# Shaping a minibinder for a bacterial avirulence protein

Our target is an avirulence protein from Gammaproteobacteria, or possibly one domain of it.

Here is its sequence: MTDGMELCVAVAVGGESQTKGKGKARVFHVMPENRMAQWEIKDYIQKLKKDGYTAKVAIHGGDNTSDASMKKIMAINTVLQQLSVPVEFSAVGDGCKANGNGPLGAVVEEDGSVRFVTKLVT

And here is our starting binder, 90 residues long: MSKRRKRKLEAILQGESWKEIFEKLESVDPKKADVILAMDLGNGNHELIIVQGGKVTARRLKDDPDFEISPEEEKEVEKAMEEVRKRLNQ

Folding the sequences together gives this model.
């Protein structure tokens, strides 16, 4: 694992469906220096909406003692506000600590819903 | 044991005025959840009030290393922090 994972921000995007069967999900792992990440996230959300899914997002991790990490979180949040997508926050700015802040994931349920999870063991 | 399991970030409340941000804060209880108040200062600059574990700190995110806010803006940040502290003590 890279030593930069504590500064990394995880963004999970879910597309929920009442009519298309199973939903969709994607997890983005964003290093602070990735200048395009918020736009890649925007593109995915817009594709979900175009395809008839209801989008939702979770943001996990980052480090509030790092300007670079927090700037990336702010840039992502700005795009999400512009898209009017509901956002869940988990350990954001508190650092990704292995003992209590496991990796962010998404479970795509059979009923078309998407559930965000942060435990290492399910 | 626990890393203060009561620390859950509830929101990042972002806006272009402290009034807007505090209107958003009405739906969040800072005694029960961590919150970040993020004031947009323009050109990618932000003032953050980080409310975490009952502590209130201010932090400025600068895109320009020479970015400065006015004394009036500094006073507004101080008032915003004081308002958050009052809510934590209620």
């Amino acid at each position: 694992m890279t030593d930069g994972m504590e500064l990394c921000v995880a963004v999970a995007v879910g597309g929920e469906s009442q009519t298309k069967g199973k939903g969709k999900a994607r997890v983005f792992h964003v290093m602070p220096e990735n200048r395009m990440a918020q736009w890649e996230i925007k593109d995915y959300i817009q594709k979900l909406k175009k395809d008839g899914y209801t989008a939702k997002v979770a943001i996990h991790g980052g480090d509030n003692t790092s300007d670079a990490s927090m700037k990336k979180i702010m840039a992502i949040n700005t795009v999400l506000q512009q898209l009017s997508v509901p956002v869940e926050f988990s350990a954001v700015g508190d650092g990704c600590k292995a003992n209590g802040n496991g990796p962010l994931g998404a479970v795509v349920e059979e009923d078309g819903s998407v559930r965000f999870v942060t435990k290492l063991v399910t | 044991m626990s890393k203060r399991r009561k620390r859950k970030l509830e929101a990042i409340l972002q806006g272009e005025s402290w009034k807007e941000i505090f209107e958003k804060l009405e739906s969040v209880d800072p005694k029960k959840a961590d919150v970040i108040l993020a004031m947009d200062l323009g050109n990618g600059n932000h003032e953050l009030i980080i409310v975490q574990g009952g502590k209130v700190t201010a932090r400025r995110l600068k895109d320009d290393p020479d970015f400065e806010i006015s004394p009036e803006e500094e006073k507004e940040v101080e008032k915003a922090m004081e308002e958050v502290r009052k809510r934590l003590n209620q």

The site on the target centres on a helical stretch from D67 to Q81, with M70 and M74 offering hydrophobic surface among polar neighbours. Beside it lie a loop, N64 to S66, and a strand, S90 to V92. Every structure and binding effect we discuss is computed, and none has been tested experimentally.

## 1. R59N and L61S

We begin on the binder's fourth strand. R59 hydrogen-bonds to the target backbone from N64 to S66 and forms a salt bridge with D67, while L61 rests against target D67, M70 and K71. Benchmarked against the starting design, this mutant ranks far lower for predicted binding. No reliable pose emerges, plausibly because two short polar side chains supply neither the charge nor the hydrophobic cover.

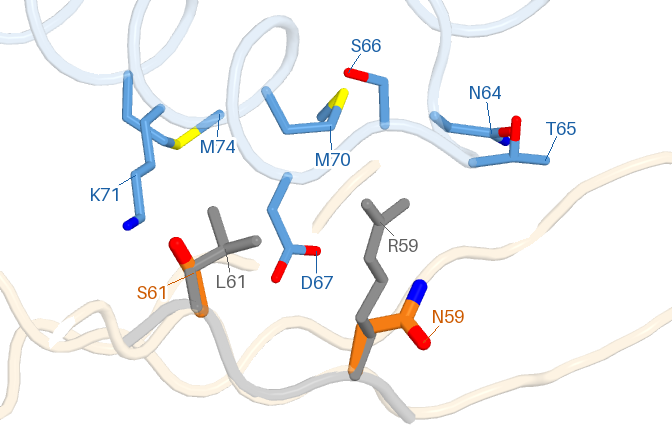
R59N and L61S laid onto the earlier pose near target N64, D67 and M70, with old side chains gray, new ones orange and target residues blue. In every panel, a dashed line is a polar contact in that particular model; the text follows the consensus of the predictions, so the two can differ.

## 2. Q14P, R59F and R60I

Binder Q14 hydrogen-bonds to target N77 and T78, R59 pairs with target D67, and R60 has no lasting contact. Set against the starting design, this mutant is a far weaker binder in the model. Its placement is uncertain. Proline may disrupt the first strand, and phenylalanine cannot form a salt bridge.

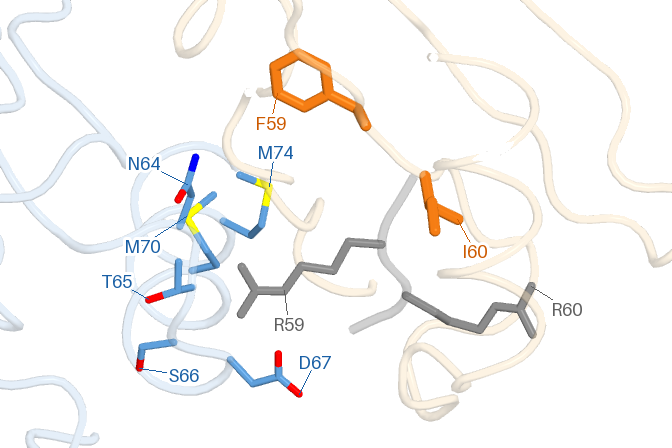
R59F and R60I laid onto the earlier pose near target N64, S66 and D67.

## 3. E10P, A11S and L61A

Binder E10 grazes target F89, A11 makes no regular contact, and L61 covers target M70. With these changes, the binder is predicted to engage far less readily. We get no trustworthy pose. Alanine probably leaves M70 underpacked, though the loop changes could also contribute.

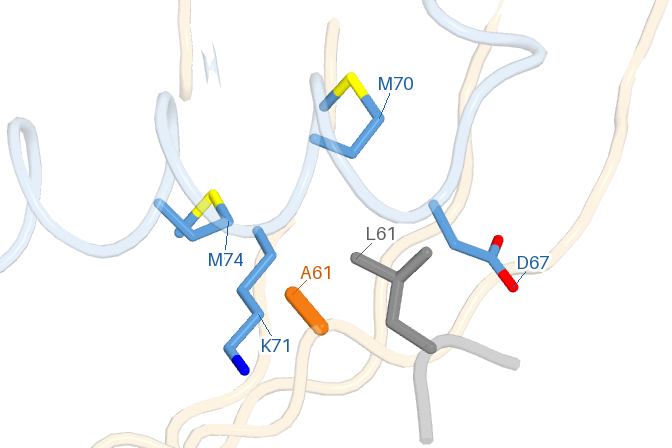
L61A beside target D67, M70 and K71.

## 4. K8P, Q14F and H46Y

Binder K8 has no steady partner, Q14 bonds to target N77 and T78, and H46 leans on target M74. Benchmarked against the starting design, this mutant ranks far higher for predicted binding. We carry all three changes forward.

F14 now lies across target M74, N77, T78 and Q81. Y46 keeps M74 and adds a hydrogen bond to T78, while P8 makes no steady contact. Elsewhere, binder E10 and E20 bond to target N64 and Q81, and I12 reaches V92, although binder D63 loses its salt bridge to K71. The two rings likely bury the helix face while keeping a partner for T78, but we cannot divide the credit.

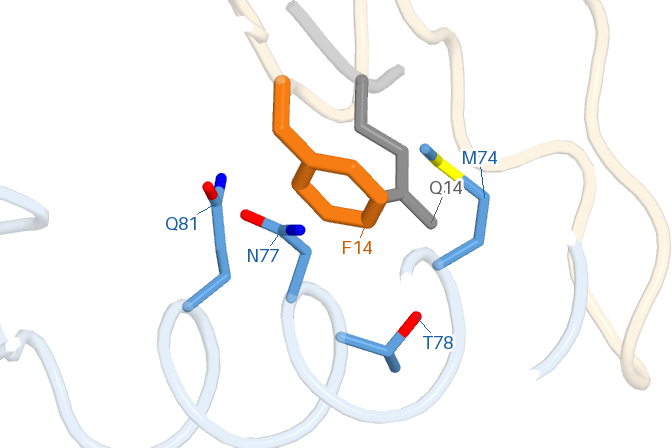
Q14F beside target M74, N77, T78 and Q81.

## 5. L9V, K24E and K62A

Binder L9 sits against target V92, K24 brushes Q81, and the backbone of K62 bonds to K71. Set against the best design so far, this mutant is a weaker predicted binder. A62 keeps the backbone bond, but E24 has no steady contact and V9 only skims target A91. Valine may be too short to reach V92.

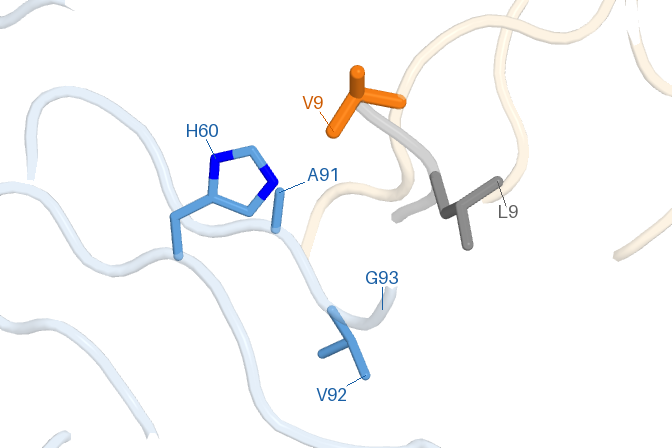
L9V near target A91, V92 and G93.

## 6. K3R and F14Q

Binder K3 has no regular partner, whereas F14 spans the target helix from M74 to Q81. So changed, the binder is expected to engage less readily. Q14 holds only target N77, and the binder's contacts from E10 to N64, I12 to V92 and E20 to Q81 disappear. Since R3 also stays clear, losing the ring is the likelier cause.

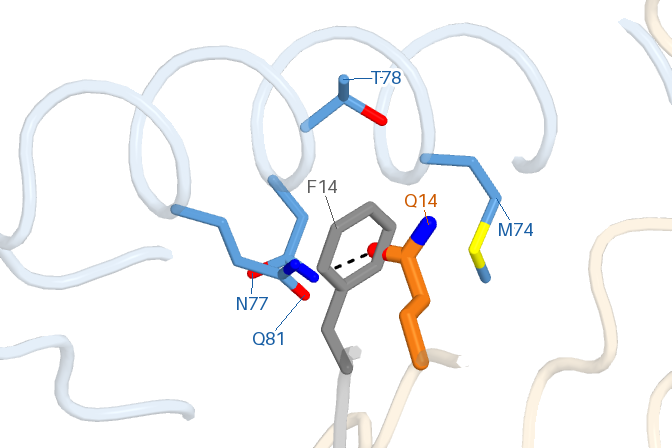
F14Q beside target M74, N77, T78 and Q81.

## 7. F14E, D34E and R59K

Binder F14 covers the target helix, D34 has no steady contact, and R59 holds both target D67 and the N64 backbone. Benchmarked against the best design so far, this mutant ranks far lower for predicted binding. The pose shifts. E14 bonds to N77 and T78 but leaves M74, and K59 keeps only the salt bridge. Polar contacts apparently cannot make up for the ring's coverage and arginine's extra hydrogen bond.

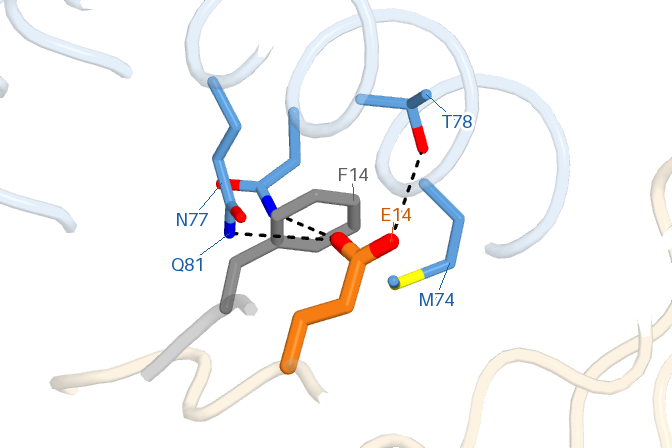
F14E beside target M74, N77, T78 and Q81.

## 8. G15Q, Q52K and L61A

Binder G15 and Q52 lightly touch target Q81 and N64, respectively, and L61 covers M70. Set against the best design so far, this mutant is a far weaker binder by prediction. No dependable pose appears. Trimming L61 is again a suspect, though it has company.

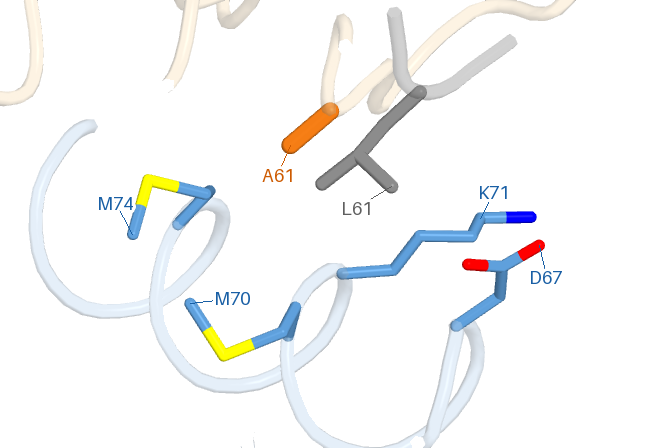
L61A beside target D67, M70, K71 and M74.

## 9. L9V and Y46Q

Binder L9 meets target V92, while Y46 rests on M74 and bonds to T78. With this pair, the modelled binder engages far less readily. It has no convincing pose. Mutant 5 kept one with L9V, so losing the tyrosine probably adds to the damage.

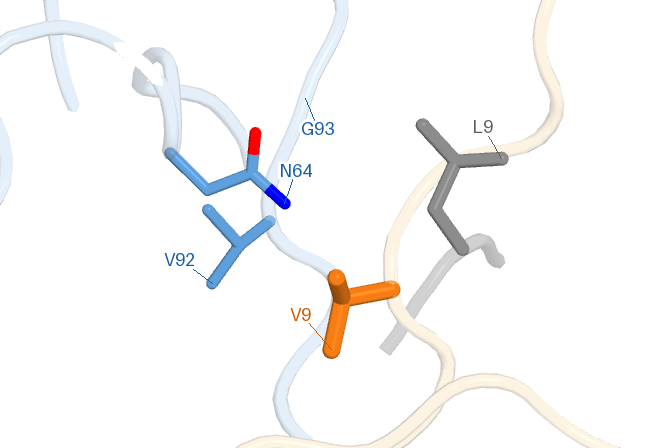
L9V near target N64, V92 and G93.

## 10. I12W, R59T and L61N

Binder I12 nestles against target M74 and V92, while R59 and L61 hold the region around target D67. Benchmarked against the best design so far, this mutant ranks far lower in computed binding. The model cannot place it confidently. Tryptophan may crowd one patch while the shorter polar residues abandon the other.

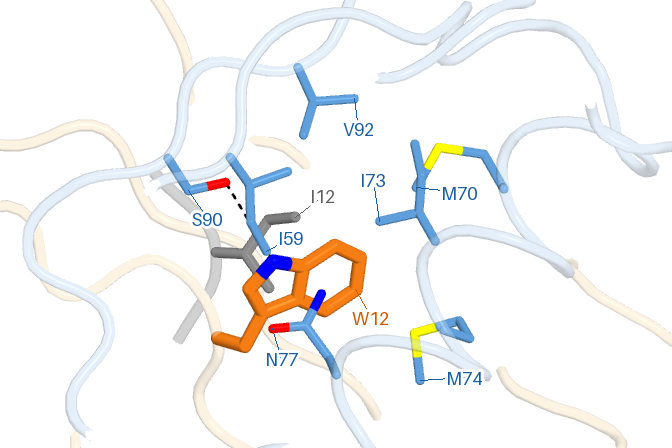
I12W among target I73, M74, N77 and V92.

## 11. P8L and G15Q

Binder P8 has no lasting contact, and G15 just brushes target Q81. Set against the best design so far, this mutant is predicted to be a far weaker binder. L8 reaches target G93 and D94, but the pose shifts and the hydrogen bonds to N64 and Q81 vanish. Proline and glycine may matter for backbone shape, which a new contact cannot replace.

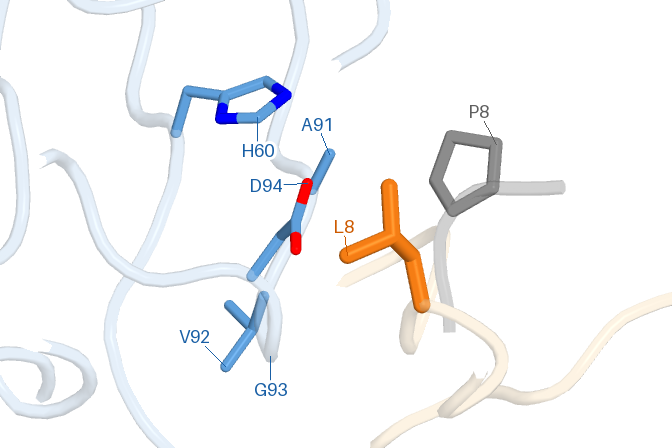
P8L near target G93 and D94, with the old binder laid onto the new pose.

## 12. I12L and F14H

Binder I12 touches target M74 and V92, and F14 lies along the helix. After these changes, the binder is expected to engage less readily. H14 keeps the same neighbours and adds a hydrogen bond to target Q81. L12 trades V92 for S90, and binder L48 leaves M74. A more polar ring and rearranged packing may cost more than that bond returns.

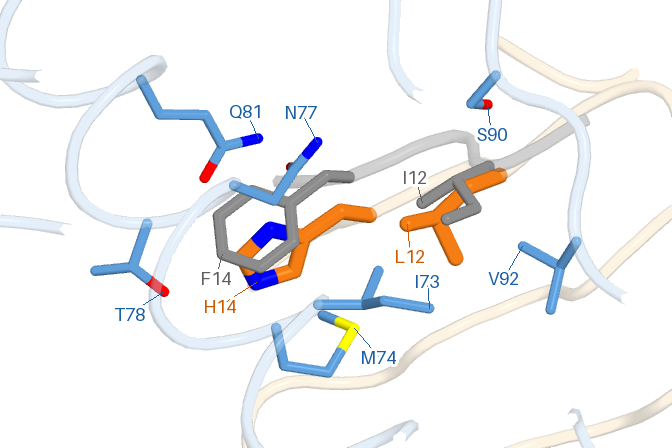
F14H and I12L near target M74, Q81, S90 and V92.

## 13. Y46K, L61Y and D63A

Binder Y46 contacts target M74 and T78, L61 covers M70, and D63 grazes K71. Benchmarked against the best design so far, this mutant ranks far lower for predicted binding. Its pose is unresolved. Lysine brings charge to a hydrophobic patch, and tyrosine may fit poorly in leucine's space.

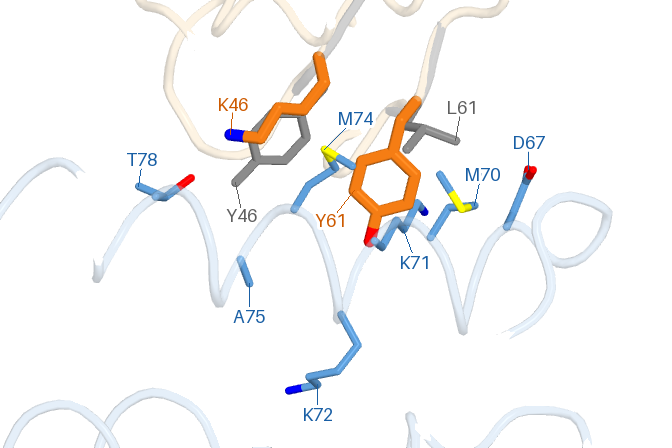
L61Y and Y46K laid onto the earlier pose near target M70, K71, M74 and T78.

## 14. F14R and E20R

Binder F14 covers target M74 through Q81, and E20 hydrogen-bonds to Q81. Set against the best design so far, this mutant is a far weaker modelled binder. No credible pose results. Two flexible, positive side chains probably suit this uncharged patch poorly.

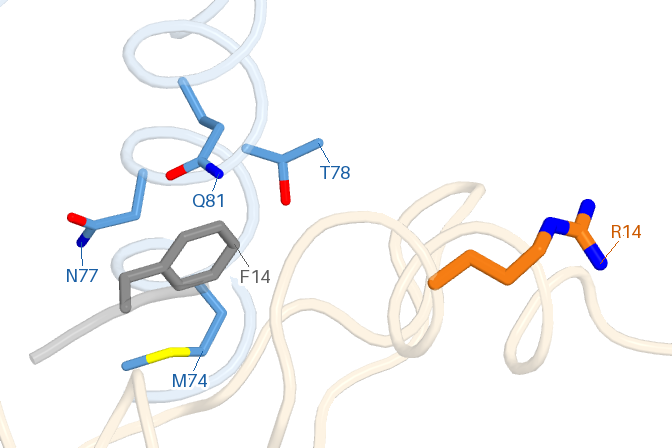
F14R laid onto the earlier pose beside target M74, N77, T78 and Q81.

## 15. A11P and I36L

Binder A11 skims target S90, and I36 scarcely reaches M70. With this pair, the binder is predicted to engage more readily, so we keep both changes.

L36 now presses against target M70, while P11 still only skims S90. Binder L9 gains contact with N64 and a backbone-to-backbone hydrogen bond with V92. Binder E10 trades its N64 bond for contact with A91, and I12 leaves M74. Leucine's branching may suit M70, and proline may steady the loop beside the target strand, but neither is tested alone.

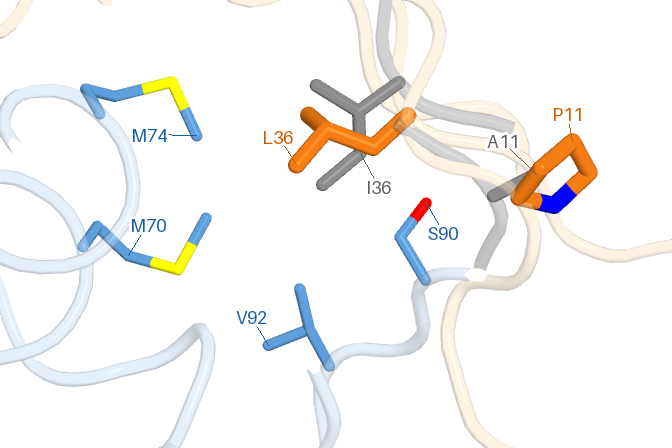
I36L and A11P near target M70, M74, S90 and V92.

## 16. L9W and K62Q

Binder L9 touches target N64 and V92, and K62 bonds through its backbone to K71. Benchmarked against the best design so far, this mutant ranks far lower for predicted binding. Both positions keep their backbone bonds. W9 also reaches target M70, while binder L36 loses it. Tryptophan may displace that leucine, but the contacts hardly explain so large a drop.

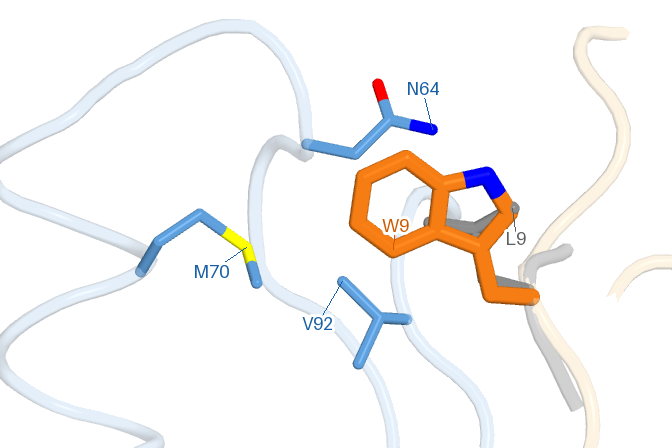
L9W beside target N64, M70 and V92.

## 17. L9A, P11N and R59Q

Binder L9 holds target N64 and V92, P11 brushes S90, and R59 links N64 and D67. Set against the best design so far, this mutant is a weaker predicted binder. A9 loses the backbone bond and only grazes the strand, Q59 offers D67 just a neutral hydrogen bond, and binder L36 leaves M70. Both edges of the interface seem to loosen.

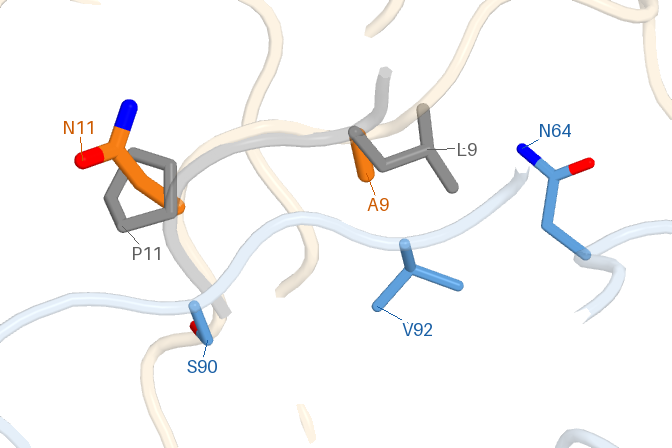
L9A and P11N near target N64, S90 and V92.

## What this target wants

The best design overall is mutant 15, carrying K8P, A11P, Q14F, I36L and H46Y. Its modelled interface is confident, and its predicted binding is far better than the start's.

Here is its sequence: MSKRRKRPLEPILFGESWKEIFEKLESVDPKKADVLLAMDLGNGNYELIIVQGGKVTARRLKDDPDFEISPEEEKEVEKAMEEVRKRLNQ

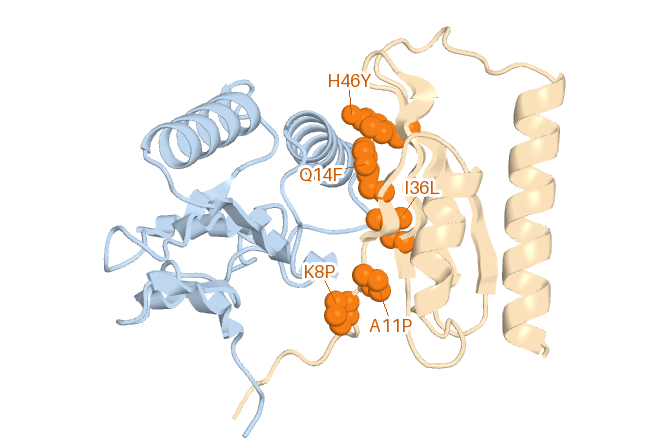
The whole final complex, with the target pale blue, the binder pale orange and side chains that differ from the start as orange spheres.

The predictions favor hydrophobic cover along the target helix. That means phenylalanine at binder position 14 across M74 to Q81, tyrosine at 46 to touch M74 and bond to T78, and leucines at 36 and 61 over M70, with binder A38 and L48 also meeting M74.

At the edges, they favor binder R59 for target D67 and the N64 backbone, and binder E20 for Q81. Binder L9 and I12 fit against target V92 and make backbone hydrogen bonds to the strand, with prolines at 8 and 11 possibly setting the loop's shape.

Most changes come in groups, so each preference is an inference. Still, the predictions argue against polar or charged replacements for F14 and Y46, replacing R59 or L61, shrinking L9, and putting tryptophan at 9 or 12.